Q: What are the target and the starting design, and how do they sit together?

A: The target is an SCP2 domain-containing protein from Triparma, possibly just one domain of it, and the binder is a 120-residue nanobody. All structures and outcomes here are computed, not measured.

Target: MSNVDAIFLKIKEALISSNGAKLTRKFPGSCKFIVDCKGSTKILRISLKAKPIVVETGGDAEEKSDLVVTCSDDTFVKLFDGSLKPQQAFVKKLIKIKGKMSLAMKLQAVVKGVRMYGTRAKL

Starting nanobody: QVQLQESGGGSVQAGGSLRLSCVASGSISSILSTDWYRQAPGKQRELVAGINIEGYTDYGDFVKGRFTISRDNAKNTVYLQMDSLKPEDTAVYYCAALVERGGEFGPEYWGHGTQVTVSS

The predicted pose of the binder on its target:
Amino acid sequence: MSNVDAIFLKIKEALISSNGAKLTRKFPGSCKFIVDCKGSTKILRISLKAKPIVVETGGDAEEKSDLVVTCSDDTFVKLFDGSLKPQQAFVKKLIKIKGKMSLAMKLQAVVKGVRMYGTRAKL
Amino acid sequence: QVQLQESGGGSVQAGGSLRLSCVASGSISSILSTDWYRQAPGKQRELVAGINIEGYTDYGDFVKGRFTISRDNAKNTVYLQMDSLKPEDTAVYYCAALVERGGEFGPEYWGHGTQVTVSS
Repeated sequence: MSNVDAIFLKIKEALISSNGAKLTRKFPGSCKFIVDCKGSTKILRISLKAKPIVVETGGDAEEKSDLVVTCSDDTFVKLFDGSLKPQQAFVKKLIKIKGKMSLAMKLQAVVKGVRMYGTRAKL
Repeated sequence: QVQLQESGGGSVQAGGSLRLSCVASGSISSILSTDWYRQAPGKQRELVAGINIEGYTDYGDFVKGRFTISRDNAKNTVYLQMDSLKPEDTAVYYCAALVERGGEFGPEYWGHGTQVTVSS
């Protein structure tokens, strides 16, 4: 399992967890992550406005989403481990964002929640 | 801190045009995007148009080419040109700016709104 695949699984587990509603309310929209893994592409599709919510790997790159985030596998890992700040990644063109930036802000809050998932589970 | 002031609202007849202005002041170098929202009585606030610092624009589906967002960096002003206005465009229009803080997106700052009224 690649680091990207592991992160995709963590995102899905966090969003469908018993406390996942707190995260899903932060981003009332749809998002597609398009991750370039050194010549291959991994896609995660998320729709938190759908009932039931959608968190699925793969799919049509042409399918519409409210927000599309494109980056390399290295960048994706750093965003989810917290070593790279999202605005810095955007300004340095390490991520490409299609969609309104207010949705990017809300997605950022979900990303933070996913990083924290599991670290508080032992309390 | 960023302060936003909307202007250009008013009353027009259906088919008419208005140009809204959003002037930003304060820590304006931190602005990442500026959006126009609208809210009619009894309805949820909805995105009308947005423009980011790279010039990417986005529009609500209801706009259908009738509105154009633009930015004049020299005047720290974002415009919303509204053409072919319809009575259903009647709403309070709000300007919102997303700023950067500490390498992260946000917070957002909001103007007080300007009324647009379109009569048949």

Numbering is sequential along each chain, not an antibody scheme. In CDR3, the nanobody's F105 nestles among target residues including P86, F90, I97, A104 and M105. CDR1 touches the target's Q87 and M101, while CDR2 lies along F90, K93, K98 and G99.

Q: What does D58E do in CDR2?

A: It ranks higher and becomes the parent sequence. D58 only grazes the target's K100, whereas E58 rests against G99 and hydrogen-bonds to the K100 backbone. The extra methylene probably supplies the reach, although the nanobody's G102 loses its backbone hydrogen bond to K85.

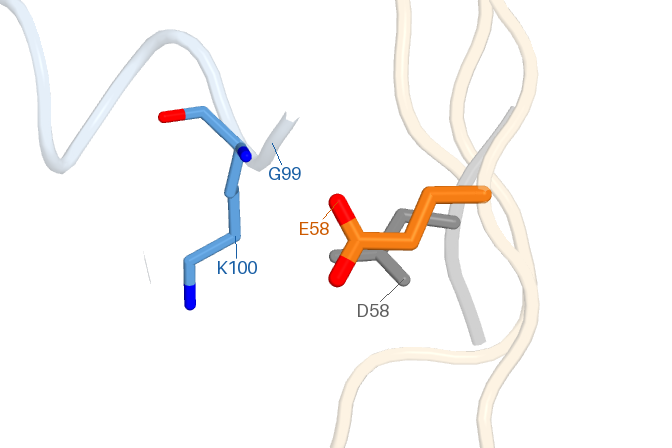
D58E beside target G99 and K100, with the old side chain gray, the new one orange and target residues blue. These views use one predicted model apiece and draw its polar contacts as dashes; the text goes by what most predictions agree on, which may be fewer bonds.

Q: And S33G, in CDR1?

A: This mutation is predicted to impair binding greatly. S33 lies against the target's M101, and with glycine no reliable binding arrangement emerges. Removing the side chain may both cost that contact and loosen the loop.

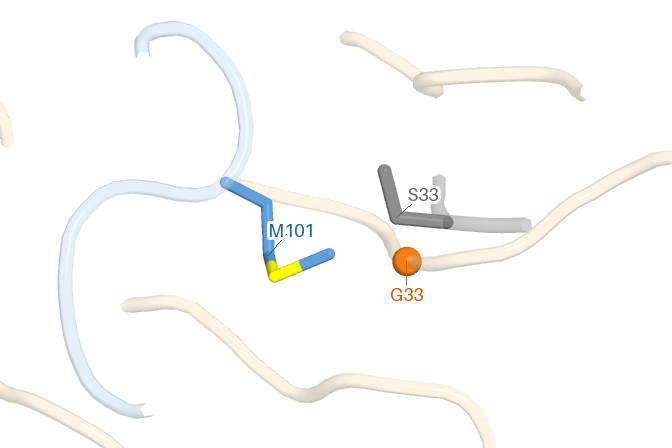
S33G near target M101.

Q: How does E104N fare in CDR3?

A: It ranks far lower. In the parent sequence, E104 touches the target's Q108 and forms a salt bridge with K112. Asparagine is shorter and neutral, so it cannot keep that charge pairing, which may be why the nanobody's placement becomes uncertain.

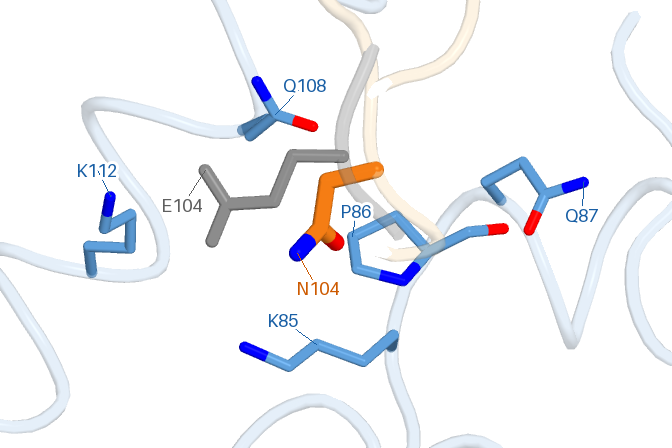
E104N overlaid on the earlier pose, with target K85, P86, Q87, Q108 and K112.

Q: What about Y56E in CDR2?

A: The variant ranks much lower, with no dependable docking. Y56 lies against the target's K98 and G99 and hydrogen-bonds to the G99 backbone. Glutamate might seem a good partner for lysine, but it apparently cannot replace the broad ring and its hydroxyl.

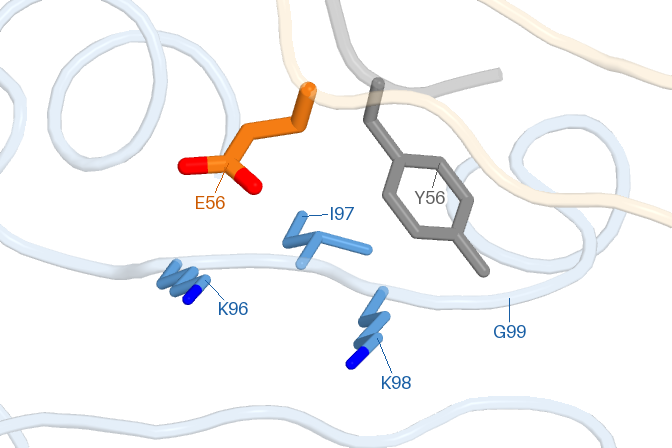
Y56E with target K96, I97, K98 and G99.

Q: What happens with N52F, in the same loop?

A: Binding is predicted to be severely impaired. N52 touches the target's F90, yet offering that ring an aromatic partner leaves the complex without a convincing fit. The site may need a small polar amide.

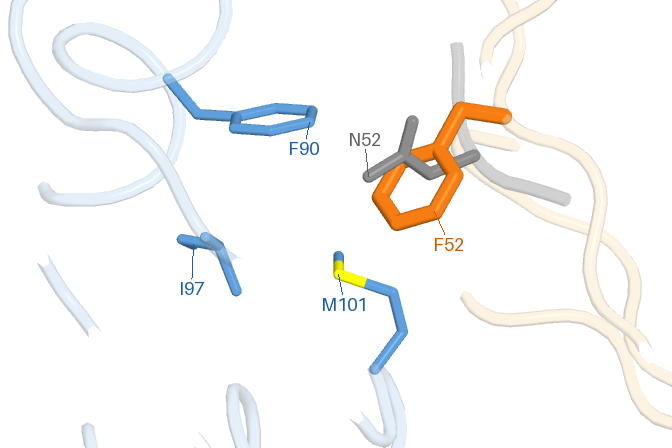
N52F among target F90, I97 and M101.

Q: How does F105M in CDR3 compare?

A: It ranks far below the parent sequence, and its binding mode is unresolved. F105 fills a largely hydrophobic hollow lined by the target's P86, F90, I97, M101, A104 and M105. Methionine is also nonpolar, but a flexible chain probably fills this space less well than a flat, rigid ring.

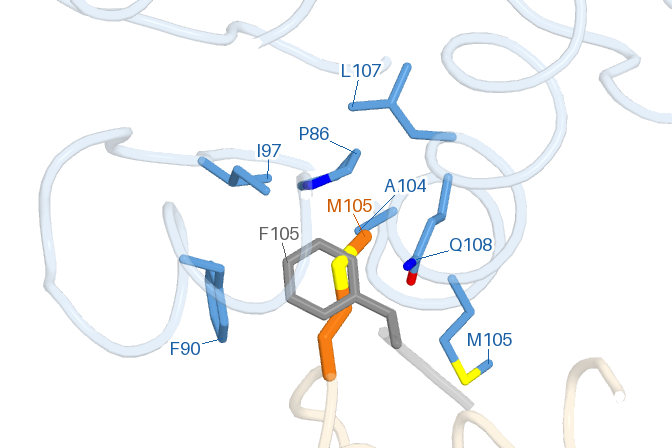
F105M with target P86, F90, I97, A104, M105, L107 and Q108.

Q: And L98T, earlier in CDR3?

A: It is predicted to impair binding heavily. L98 leans on the target's M101 and M105, a natural match of nonpolar side chains. The threonine variant finds no trustworthy placement, plausibly because its side chain is too short and polar to cover them.

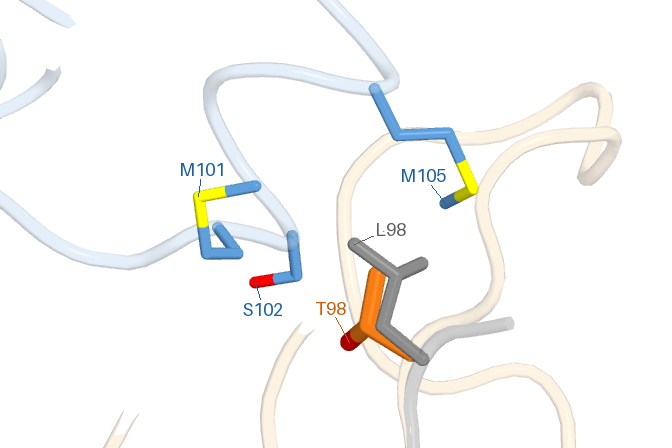
L98T superposed on the earlier pose, near target M101, S102 and M105.

Q: What does I53W do in CDR2?

A: It ranks much lower. I53 sits against the target's F90, and with tryptophan the orientation of the complex is in doubt. The large indole may not fit where the compact isoleucine does.

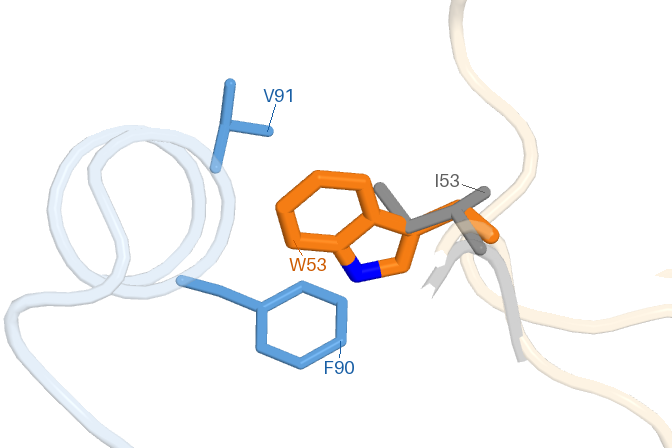
I53W placed on the earlier pose, beside target F90 and V91.

Q: What about F105S?

A: A large impairment of binding is predicted, with no credible fit. Serine would leave the hollow around the target's F90, I97 and M105 mostly empty. Together with the methionine variant, this suggests that the ring is an anchor.

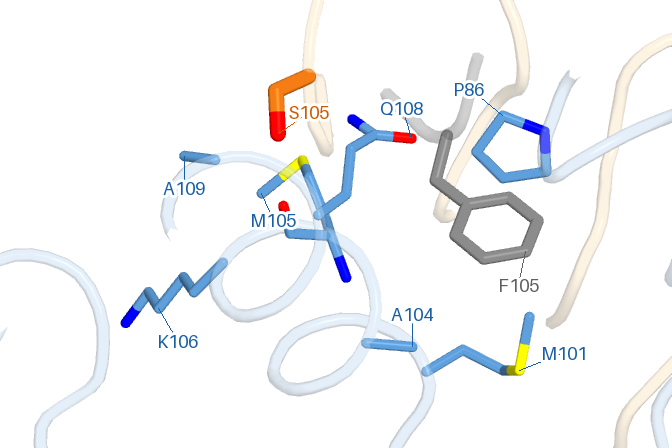
F105S overlaid on the earlier pose, with target P86, M101, A104, M105, K106, Q108 and A109.

Q: How does N52W turn out?

A: It ranks far lower. As with phenylalanine, the contact between N52 and the target's F90 gives way to an ill-defined complex. Both rings are much bulkier than asparagine, so crowding is a reasonable guess.

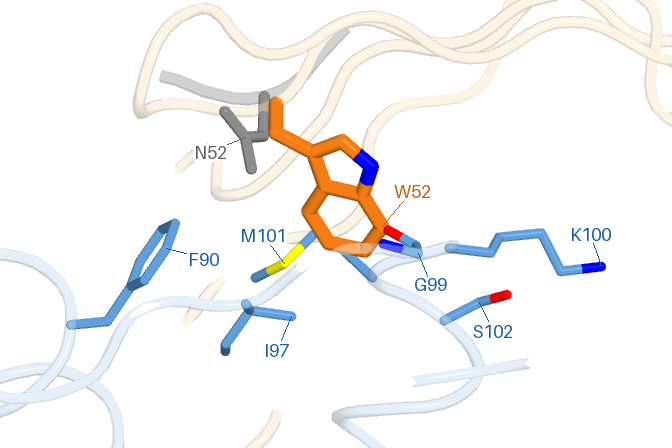
N52W set on the earlier pose, with target F90, I97, G99, K100, M101 and S102.

Q: And E104T?

A: This variant ranks far lower too, without a settled docking. Like asparagine, threonine lacks the length and negative charge that E104 brings to the target's K112, which points again to the salt bridge.

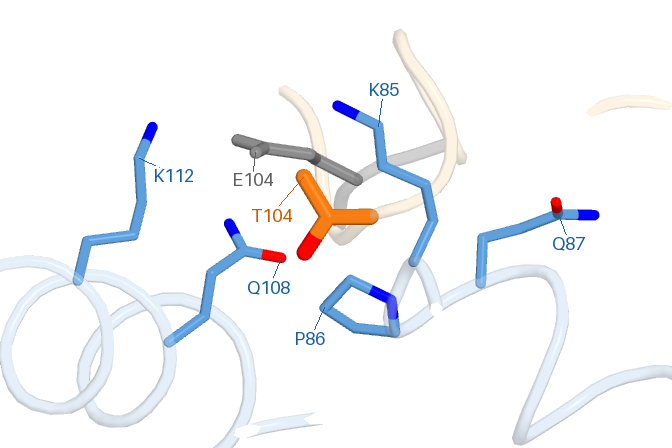
E104T superposed on the earlier pose, with target K85, P86, Q87, Q108 and K112.

Q: What does E54Q do in CDR2?

A: It is predicted to improve binding greatly, and joins D58E in the parent sequence. E54 touches the target's F90 and forms a salt bridge with K93. Q54 gives up the bridge, keeps the F90 contact and hydrogen-bonds to the backbone of F90, I95 and I97. The likely reason is that an amide can donate hydrogen bonds to backbone carbonyls, which a carboxylate cannot.

Elsewhere, the nanobody's N52 gains a hydrogen bond to the I97 backbone, and its framework D61 pairs with the target's K64. Y56 lets go of G99, and E104 of Q108.

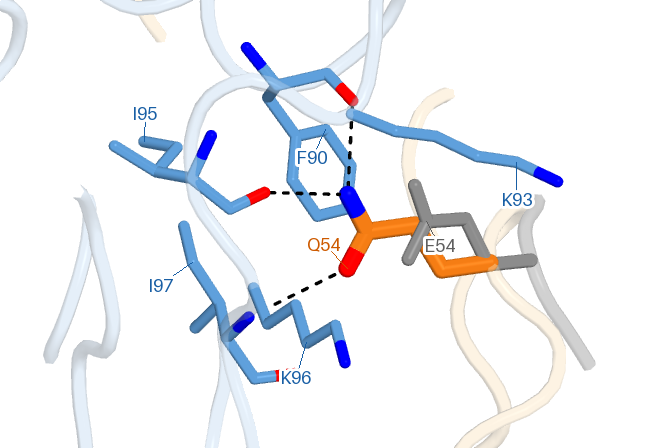
E54Q with target F90, K93, I95, K96 and I97.

Q: How does E100N fare in CDR3?

A: It ranks about the same, so the parent sequence keeps E100. Either side chain rests on the target's Q87, and in the variant the nanobody's L32 touches Q87 as well. This contact does not seem to need a charge.

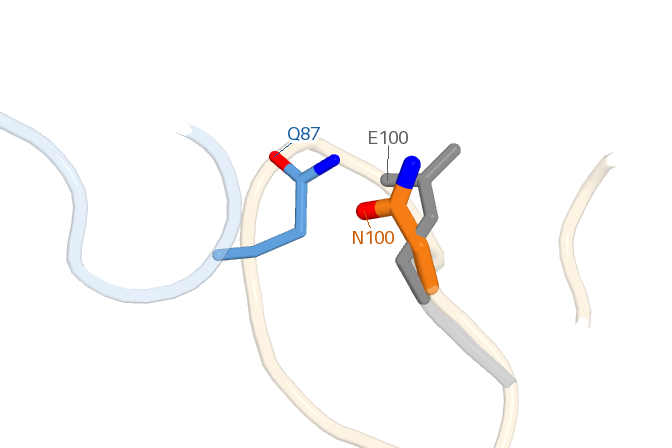
E100N beside target Q87.

Q: What about N52D?

A: It ranks far lower. N52 now touches the target's F90 and M101 and hydrogen-bonds to the I97 backbone, but D52 retains only the M101 contact. The bond from Q54 to I97 and the salt bridge from D61 to K64 also disappear. Aspartate matches asparagine in size but lacks its hydrogen-bond donor, so the amide itself appears to matter.

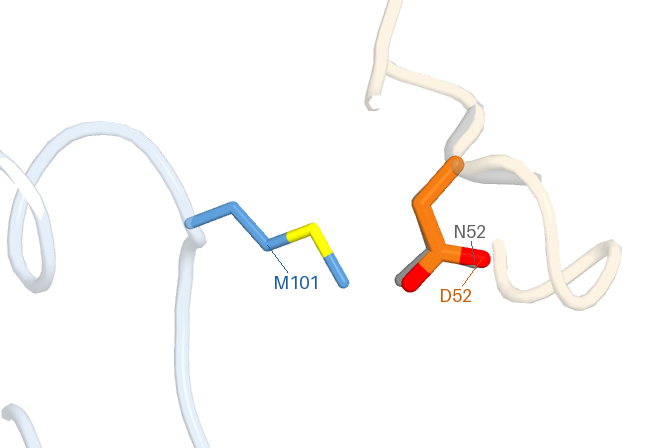
N52D near target M101, with the old binder overlaid on the new pose.

Q: What happens with G103Q in CDR3?

A: The mutation is predicted to impair binding. G103 makes a hydrogen bond with the target's Q87, backbone to backbone, whereas Q103 merely brushes K85, Q87 and Q88. The neighboring E104 also loses its salt bridge with K112, which may contribute to the drop.

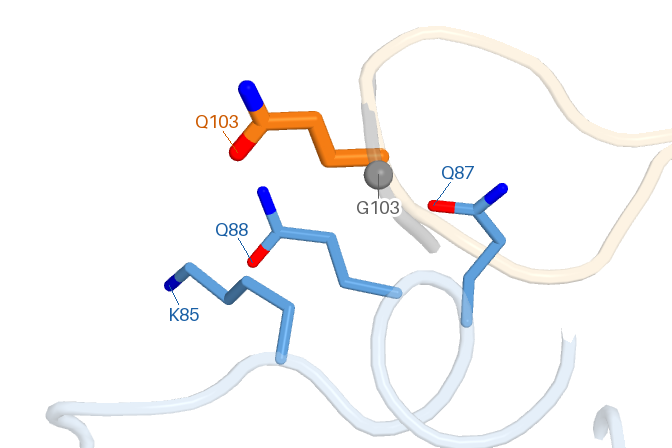
G103Q with target K85, Q87 and Q88.

Q: And G103L?

A: It ranks roughly level with the parent sequence and is not carried forward. L103 preserves the backbone bond to the target's Q87 and adds packing against K85 and Q88. There is evidently room for a side chain, though little reward.

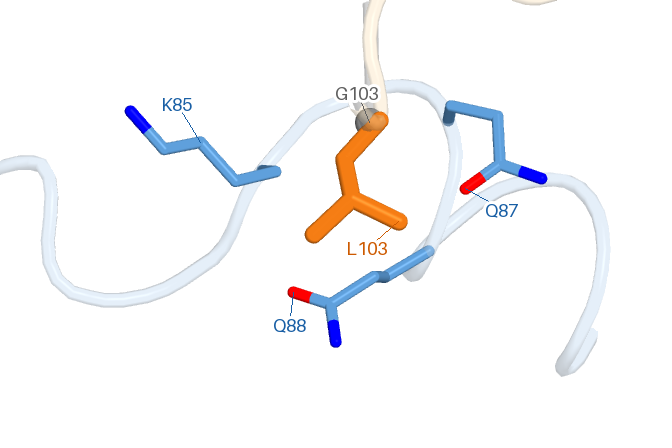
G103L beside target K85, Q87 and Q88.

Q: How does G103E compare?

A: Predicted binding is essentially unchanged, and G103 stays. E103 trades the backbone bond with the target's Q87 for packing and a hydrogen bond with Q88, while the nanobody's E100 gains a hydrogen bond to Q87. These gains may offset the loss, as they apparently do not with glutamine, which makes no such bonds.

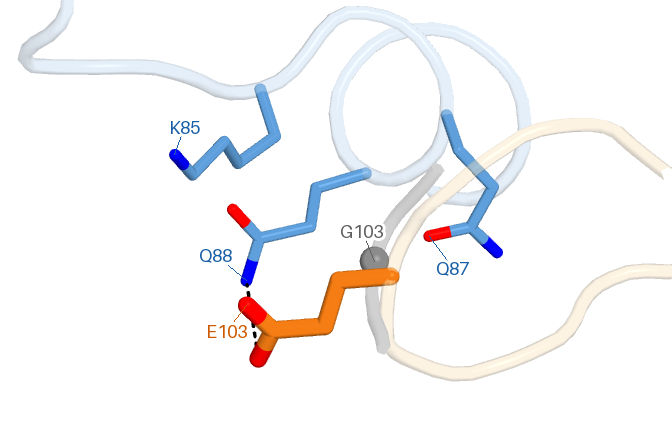
G103E near target K85, Q87 and Q88.

Q: What does Q54D do?

A: It ranks much lower and yields no reliable complex. Q54 hydrogen-bonds to the backbone of the target's F90, I95 and I97. Aspartate, like the original glutamate, cannot donate such bonds, and its shorter reach may make it a poorer partner for K93 as well.

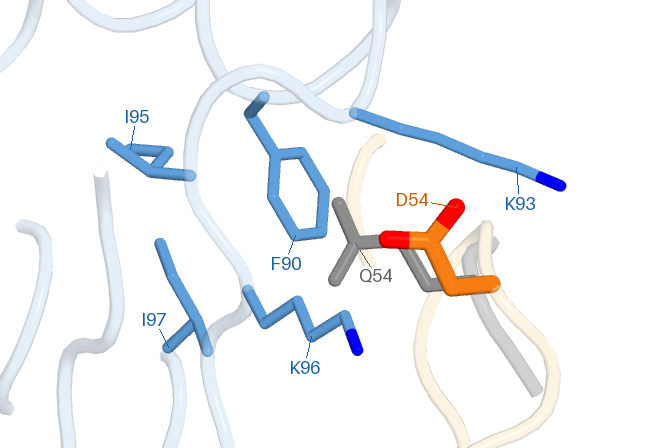
Q54D overlaid on the earlier pose, with target F90, K93, I95, K96 and I97.

Q: Which design is best overall?

A: E54Q+D58E, which ranks far higher than the starting design and has a confidently predicted interface.

Final nanobody: QVQLQESGGGSVQAGGSLRLSCVASGSISSILSTDWYRQAPGKQRELVAGINIQGYTEYGDFVKGRFTISRDNAKNTVYLQMDSLKPEDTAVYYCAALVERGGEFGPEYWGHGTQVTVSS

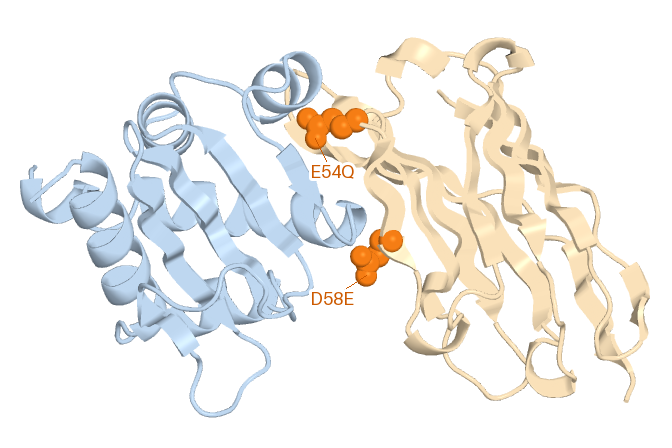
The final complex, with the target pale blue, the nanobody pale orange and side chains that differ from the start as orange spheres.

Q: What does this target want from a binder?

A: In CDR3, the predictions favor the ring of F105 in the target's hydrophobic hollow, a nonpolar L98 over M101 and M105, and a long, acidic E104 facing K112. In CDR2, they favor neutral amides at 52 and 54 that bond to the target's backbone around I97, with a compact I53 against F90, an aromatic Y56 along K98 and glutamate at 58 reaching G99. CDR1 does better with serine than glycine against M101.

Nanobody positions 100 and 103 allow some variation, though glutamine at 103 is disfavored. The changes to avoid are bulky rings at 52 or 53, smaller side chains at 98, 104 or 105, and acids at 52, 54 or 56, even with target lysines close by.